Side-chain variants of a minibinder against a plant glutathione S-transferase

The target was a glutathione S-transferase from the Pentapetalae, a group of flowering plants, and the sequence used may cover only one domain. Its binding site consisted of helices and adjoining loops, with a mixture of aromatic, aliphatic and polar side chains.

Target sequence: MANELYDAQRKVWATKGEEQEAGKKDFIEILKTLESELGDKPYFSGDDFGYVDIALIGFYTWFPAYEKFANFSIESEVPKLIAWVKKCLQRESVAKSLPDPEKVTEFVSELRKKFVPE

Starting binder, 68 residues: SPGEFLAAVAYQIGMMAMVRAKKNGEDVEKVYRRAKKKLEFIRKKYGVERALDQIELLKEMLDLINAQ

Predicted starting complex, target first:
């Protein structure tokens, strides 16, 4: 799961064309699997926010970059997972620790130029 | 900012290592201290104050792991 996620997301932001589309498909499928594991629970840890939620929430900060480069909406694909993200972000300890996704997007845009030259 | 990105990556690596340590029955506090030290270095070198907040969240994670 973790290796598959890292491989898929790398294809989303660091490649183009058919490779990017394949990575996007795999990435969406992995997110849907995570959403299924969440199910109807408030948190991955169950009724209460736990350490698994802390470990997963930081990944959210890359989502706008993926959406920009692969031209899709993550919320449209996994709305329950995004609701979970928004709930976690209401916790001050989480919100103050995570970098601004817009700034992450700016940095990834610069990094992408090294892998997807024009 | 390169420092903000480096801190975010180091923070994420630290969290994953702590989860792995918990799953494997390893010393999670040792992993936490290693991650904290790396974030402190990044804060000092690049002036990334968010690294302090990230260390606090890693401590919250450690406390939650130890409560289970």
């Amino acid at each position: 799961m973790a290796n598959e996620l890292y491989d898929a997301q790398r294809k989303v932001w660091a490649t183009k064309g058919e490779e990017q589309e394949a990575g996007k498909k795999d990435f969406i499928e992995i997110l849907k699997t995570l959403e299924s594991e969440l199910g109807d629970k408030p948190y991955f840890s169950g009724d209460d926010f736990g350490y698994v939620d802390i470990a997963l929430i930081g990944f959210y900060t890359w989502f706008p970059a993926y959406e920009k480069f692969a031209n899709f909406s993550i919320e449209s694909e996994v709305p329950k997972l995004i609701a979970w993200v928004k709930k976690c972000l209401q916790r001050e300890s989480v919100a103050k620790s995570l970098p601004d996704p817009e700034k992450v997007t700016e940095f990834v845009s610069e990094l992408r130029k090294k892998f997807v030259p024009e | 900012s390169p420092g903000e990105f480096l801190a975010a990556v180091a923070y994420q690596i630290g969290m994953m290592a702590m989860v792995r340590a918990k799953k494997n029955g390893e010393d999670v506090e040792k992993v936490y201290r290693r991650a904290k030290k790396k974030l402190e270095f990044i804060r000092k070198k690049y002036g990334v104050e968010r690294a302090l907040d990230q260390i606090e969240l890693l401590k919250e994670m450690l406390d939650l792991i130890n409560a289970q």

All structures and binding effects here were computed rather than measured, and they may be mistaken.

In the starting model, the binder's helix 1 ran from target Phe107, Trp62 and Pro99 past Ala55 and Ile54 to Tyr51. Helix 3 lay along the target's stretch from Arg91 to Pro99 and also reached its Ile54, Gly50 and Tyr51. Each variant was made from, and compared with, the best design so far, called the parent. A mutation was carried forward only if it improved on that parent.

For this binder, Q54S was predicted to hinder binding. Gln54, on helix 3, had rested against target Ser97 and hydrogen-bonded to its backbone. Serine is also polar, but may have been too short to reach. The variant could not be placed reliably on the target, so that explanation rests on the parent's contacts.

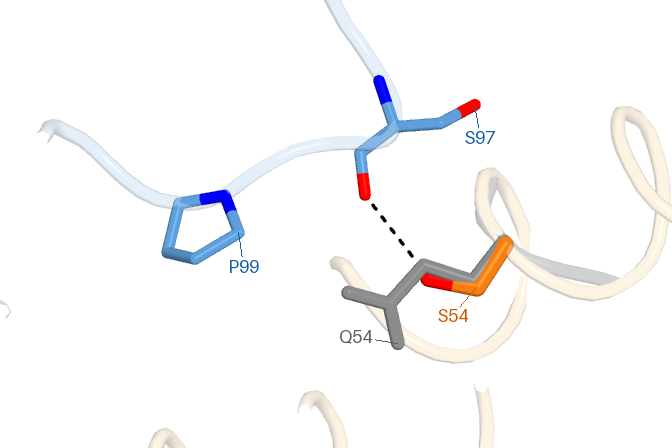
Q54S beside target Ser97 and Pro99, with the old side chain in gray, the new one in orange and target residues in blue. The close-ups each come from a single predicted structure, whose polar contacts are dashed; the text follows the consensus of the predictions, so the two can differ.

For the L57I variant, expected binding was much weaker than the parent's. Leu57, on helix 3, had nestled among target Ile54, Ser93, Val94 and Ser97, and the variant gave no dependable arrangement. Isoleucine matches leucine in size and is similarly hydrophobic, but branches closer to the backbone, which suggests that shape mattered here.

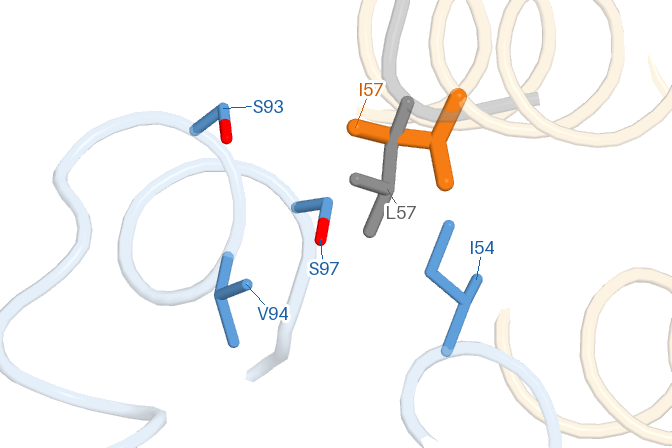
L57I among target Ile54, Ser93, Val94 and Ser97.

The binder bearing Q54K was modelled as engaging the target far less tightly than the parent. Its placement was uncertain, leaving no clear substitute for glutamine's bond to the backbone of target Ser97. Lysine has the length that serine lacked, so reach alone seemed insufficient. The neutral amide probably suited this spot better than a charged amine, which is costly to withdraw from water.

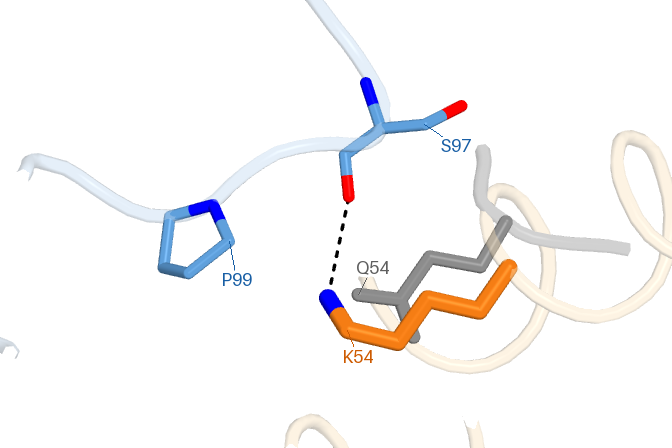
Q54K beside target Ser97 and Pro99.

R50Y hindered binding in the prediction. Arg50, on helix 3, had lain along target Ser97, Leu98 and Pro99 while hydrogen-bonding to the backbone of Lys96 and Leu98. No trustworthy complex emerged with tyrosine. Its rigid ring and lone hydroxyl would be poor substitutes for a flexible chain tipped with several hydrogen-bond donors.

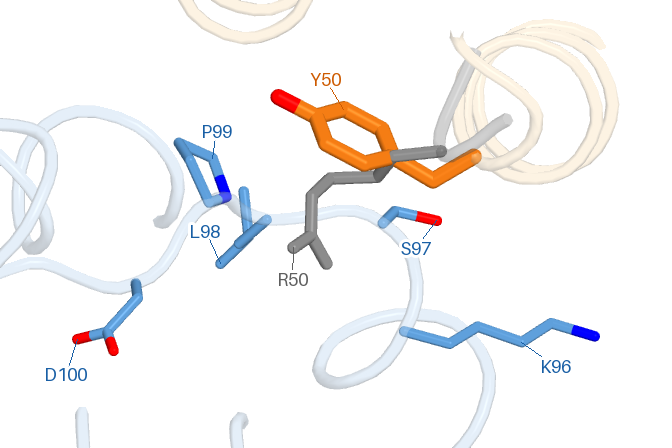
R50Y alongside the target segment from Lys96 to Asp100.

With E60G, binding was expected to fall far below the parent's. Glu60, on helix 3, had formed a salt bridge with target Arg91, hydrogen-bonded to Ser93 and leaned on Ile54. Glycine has no side chain to do any of this, and it also tends to loosen helices. With the variant's position unresolved, these possible costs could not be separated.

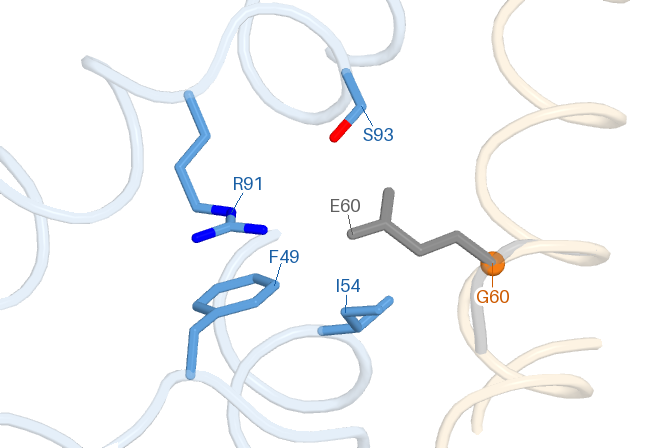
E60G laid onto the parent's pose, with target Phe49, Ile54, Arg91 and Ser93.

The binder bearing L64A was predicted to hold the target less tightly than the parent did. Leu64, late in helix 3, had covered target Gly50 and Tyr51. Alanine suits a helix well, but its methyl group probably left that surface poorly covered, although the model was too uncertain to show this.

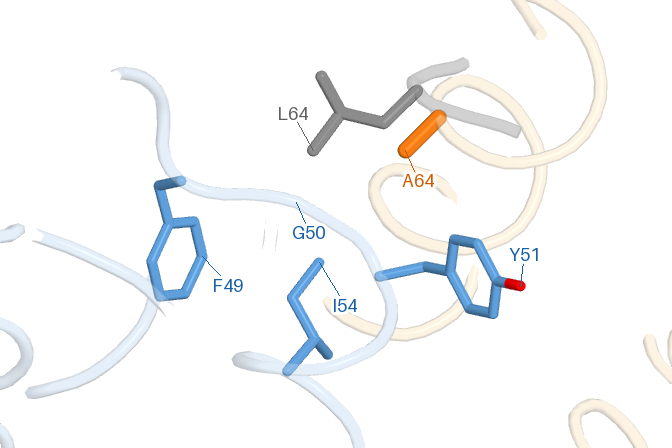
L64A near target Phe49, Gly50, Tyr51 and Ile54.

For this binder, E60A was computed to hinder binding severely, and no reliable bound structure was obtained. Alanine, like glycine, cannot reproduce glutamate's bonds to target Arg91 and Ser93. Because alanine favors helices, the shared result pointed toward the missing side-chain interactions more than toward a floppy backbone.

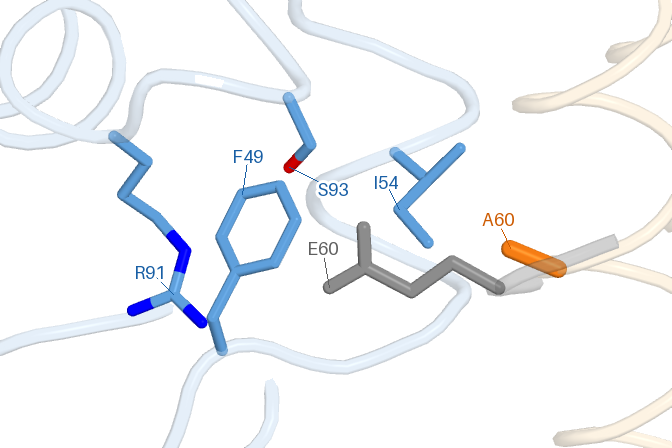
E60A facing target Phe49, Ile54, Arg91 and Ser93.

For the I13N variant, predicted binding was stronger than the parent's. Neither isoleucine nor asparagine at this helix 1 position kept up a contact with the target in this comparison, so the contacts did not explain the gain. A polar residue may simply have suited the surroundings better. I13N was carried forward in the new parent.

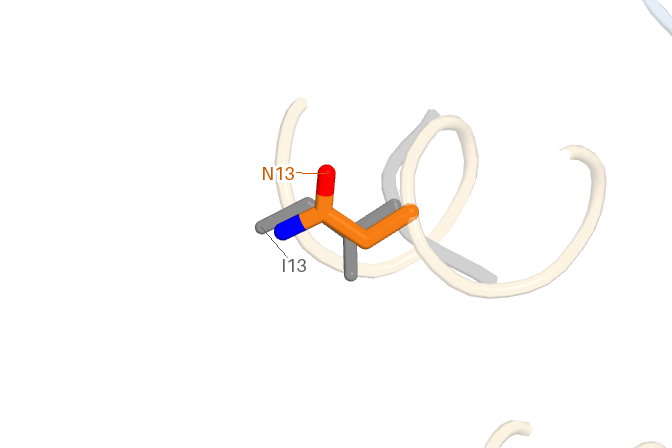
I13N on the binder, with no target residue near enough to be drawn.

The binder bearing L57Y engaged the target far less tightly than the parent in the calculations. In this parent, Leu57 touched target Ile54, Ser93 and Ser97, while the tyrosine variant had no well-defined placement. A bulky ring and a rebranched isomer had now both fared badly, consistent with a space closely fitted to leucine.

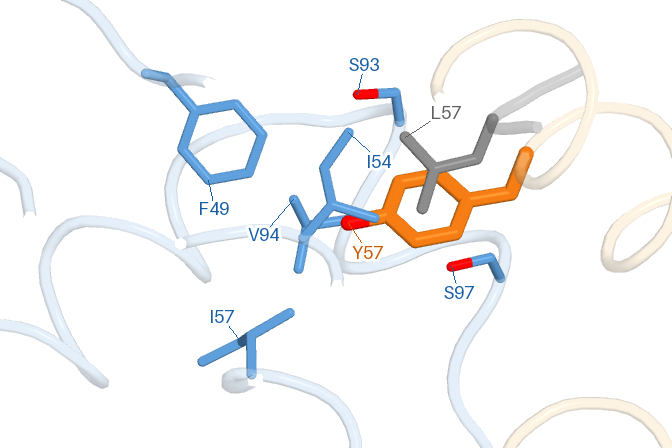
L57Y among target Phe49, Ile54, Ile57, Ser93, Val94 and Ser97.

D53N was predicted to be roughly binding-neutral. On helix 3, Asp53 had rested on target Lys96 and used its own backbone to hydrogen-bond to target Ser97. Asparagine kept these contacts and added a hydrogen bond to the backbone of Lys96. That bond may have been offset by the loss of a negative charge near the lysine. The parent retained Asp53.

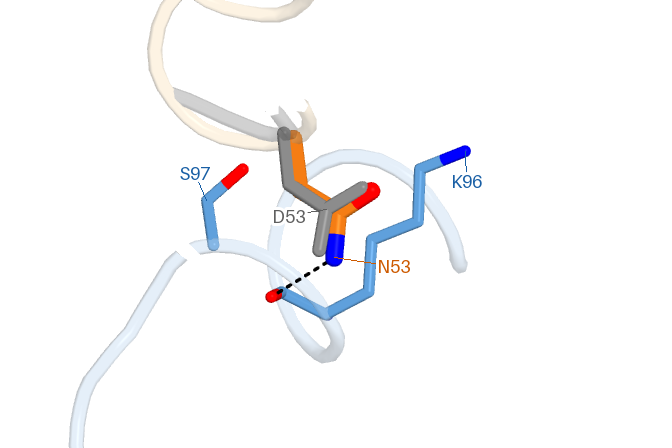
D53N next to target Lys96 and Ser97.

For the Q54Y variant, expected binding was much weaker than the parent's, and its position on the target remained unclear. A large aromatic residue had now joined a short polar one and a long charged one in falling short of glutamine. The simplest inference was that the backbone of target Ser97 favored an amide presented at just that distance.

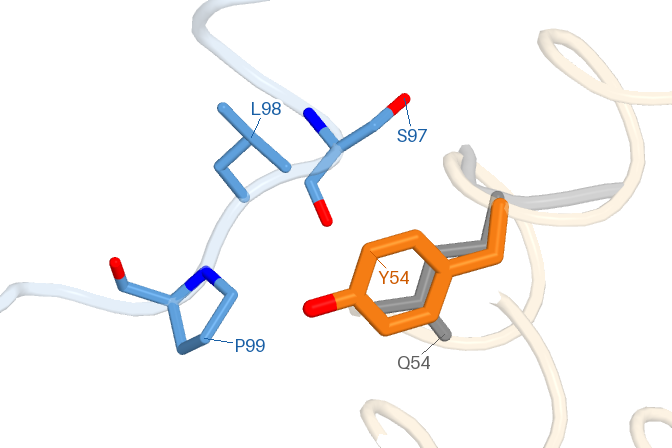
Q54Y laid onto the parent's pose, with target Ser97, Leu98 and Pro99.

The binder bearing I65V was modelled as holding the target less tightly than the parent. Near the end of helix 3, both isoleucine and valine touched target Tyr51. The variant even gained contacts elsewhere, between binder Tyr11 and target Leu98 and between binder Lys22 and target Tyr51. Valine, one carbon smaller, may have covered the ring less fully, but the contacts alone did not account for the decline.

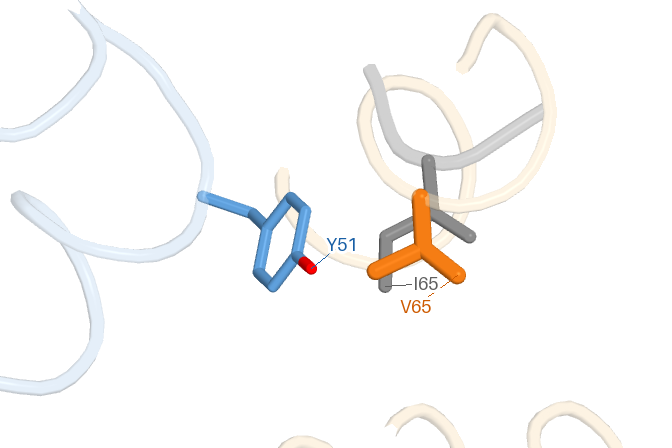
I65V against target Tyr51.

For this binder, E60L was predicted to hinder binding greatly, and the complex could not be modelled with confidence. Leucine could in principle lean on target Ile54, but offers no charge for Arg91 and no hydrogen-bond partner for Ser93. Together with glycine and alanine, it implicated the carboxylate as the important part of binder Glu60.

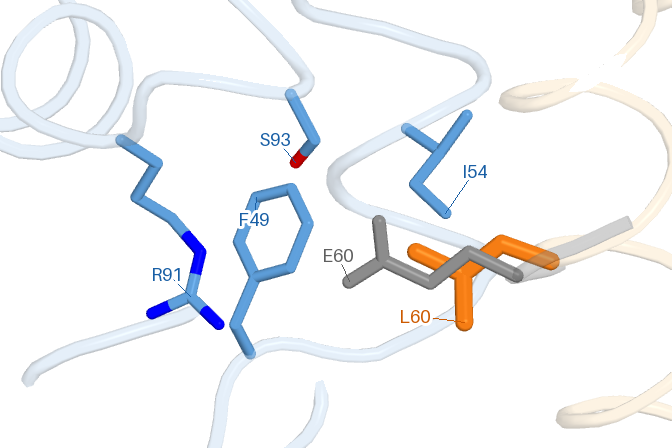
E60L facing target Phe49, Ile54, Arg91 and Ser93.

With F5V, binding was expected to be weaker than the parent's. Phe5, early in helix 1, had touched both Trp62 and Phe107 of the target, whereas valine reached only Phe107. Valine is still hydrophobic, but it was apparently too small to span these aromatic residues.

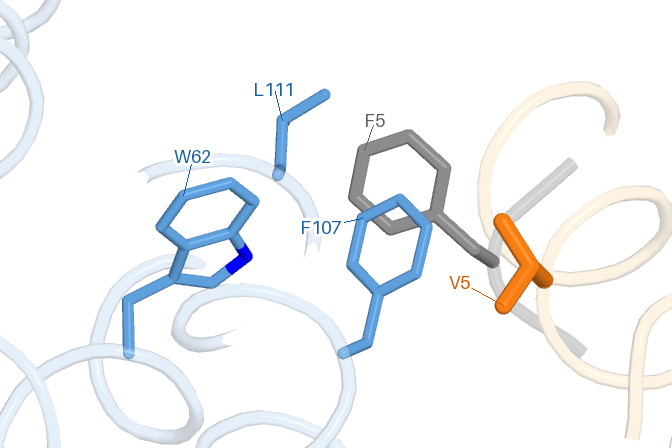
F5V near target Trp62, Phe107 and Leu111.

The binder bearing A8L was predicted to engage the target far more tightly than the parent. Ala8, on helix 1, had touched only target Pro99, while leucine also reached Trp62 and Val104. Nearby, binder Phe5 gained contact with target Val108 and Leu111, and binder Gln12 traded its hydrogen bond to the backbone of target Ala55 for one to Trp62. Leucine probably filled vacant hydrophobic space and helped seat this part of the helix. A8L joined I13N in the parent.

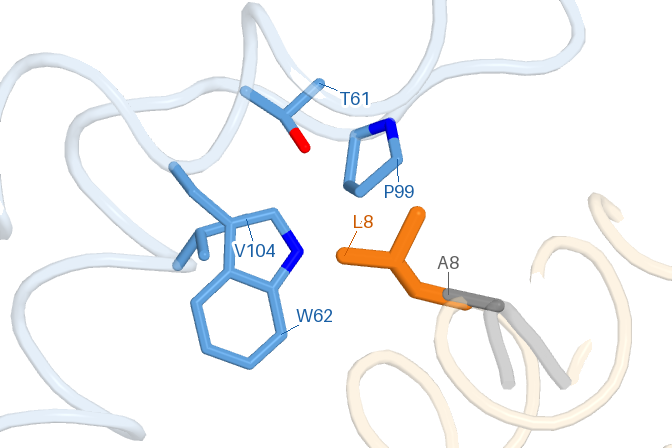
A8L among target Thr61, Trp62, Pro99 and Val104.

F5S hindered binding in the model. Binder Phe5 now lay against target Trp62, Phe107, Val108 and Leu111, and serine kept only Phe107. A small polar side chain seemed a poor match for this broad nonpolar patch, and a contact gained between binder Leu57 and target Val94 did not make up the difference.

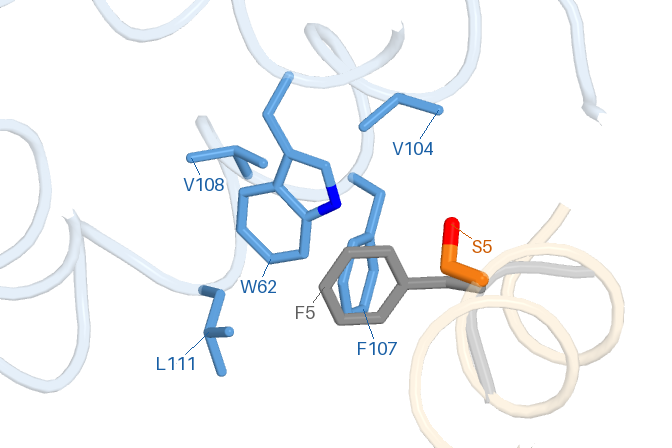
F5S near target Trp62, Val104, Phe107, Val108 and Leu111.

For the M15A variant, expected binding was stronger than the parent's. Met15, on helix 1, had touched target Ile54 and Ala55, and alanine kept only Ala55. However, binder Tyr11 now settled against target Ile54 and hydrogen-bonded to its backbone, while binder Gln12 met target Gly58. Trimming the methionine may have made room for its neighbors to fit more closely. M15A was carried forward with I13N and A8L.

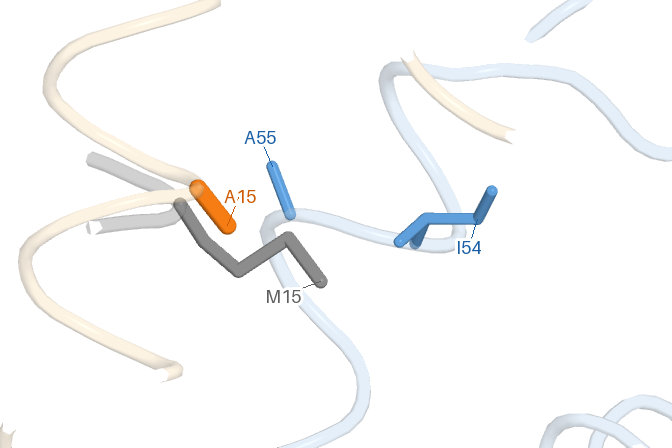
M15A beside target Ile54 and Ala55.

The binder bearing F5D was computed to engage the target less tightly than the parent. Aspartate kept contact with target Phe107 but lost Trp62, Val108 and Leu111. Binder Pro2, Tyr11 and Gln12 also lost their packing against target Phe107, Ile54 and Gly58, respectively. As with valine and serine, loss of the large ring was the likely cause, and a charge is generally ill suited to such a nonpolar surface.

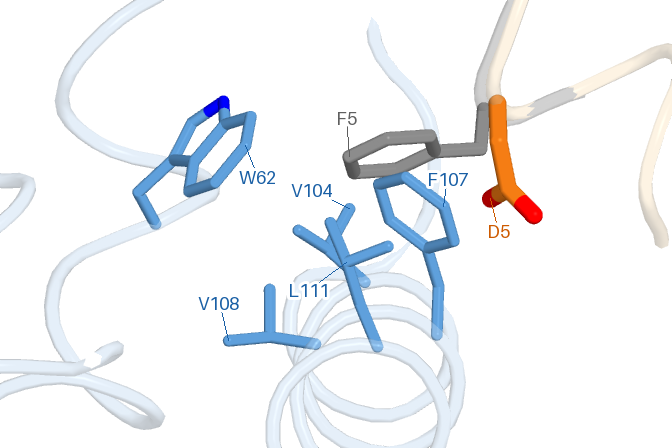
F5D near target Trp62, Val104, Phe107, Val108 and Leu111.

For this binder, E4Y was predicted to leave binding about the same. Glu4, on helix 1, had only grazed target Pro99. Tyrosine lay against target Lys103 and Phe107 and hydrogen-bonded to the backbone of Lys103, but binder Arg50 lost its bond to the backbone of target Leu98. The gains and the loss may have cancelled, and the mutation was not kept.

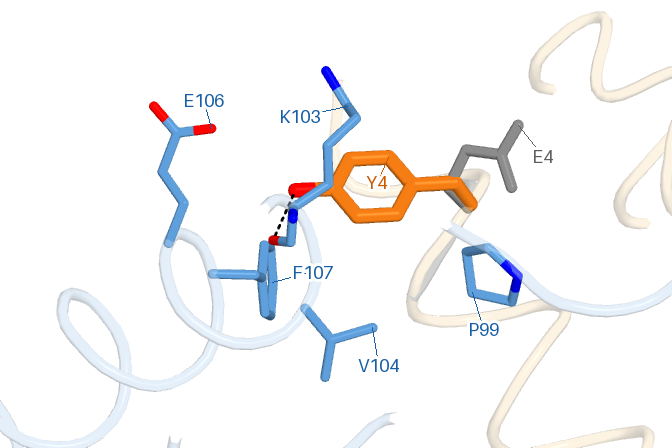
E4Y near target Pro99, Lys103, Val104, Glu106 and Phe107.

The best design overall combined A8L, I13N and M15A. Its predicted binding was far better than the starting binder's, and its interface was modelled with confidence. In this complex, binder Asn13 hydrogen-bonded to target Tyr6, although that bond had not been a steady feature when I13N was introduced.

Final sequence: SPGEFLALVAYQNGAMAMVRAKKNGEDVEKVYRRAKKKLEFIRKKYGVERALDQIELLKEMLDLINAQ

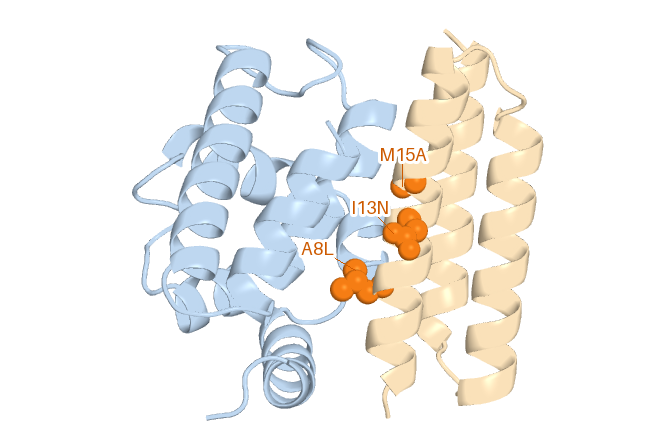
The whole final complex, with the target in pale blue, the binder in pale orange and the side chains changed by A8L, I13N and M15A as orange spheres.

On helix 3, the predictions favored closely matched chemistry. They preferred arginine at binder position 50 and glutamine at 54 for the target backbone around Ser97, leucine at 57 for the space between target Ile54 and Ser97, and glutamate at 60 for target Arg91 and Ser93. Every replacement tried at these positions did worse, and all those at 57 and 60 did far worse. Binder Leu64 and Ile65 were better left full-sized against target Tyr51, while position 53 accepted either aspartate or asparagine.

On helix 1, the predictions favored large hydrophobic side chains around target Trp62, namely phenylalanine at binder position 5 and leucine at 8. They also preferred a small alanine at 15, opposite target Ala55, and a polar asparagine at 13, while position 4 tolerated glutamate or tyrosine. Overall, they argued against shrinking the hydrophobic residues at binder positions 5, 8, 64 and 65, reshaping Leu57, or giving up the polar groups of Arg50, Gln54 and Glu60.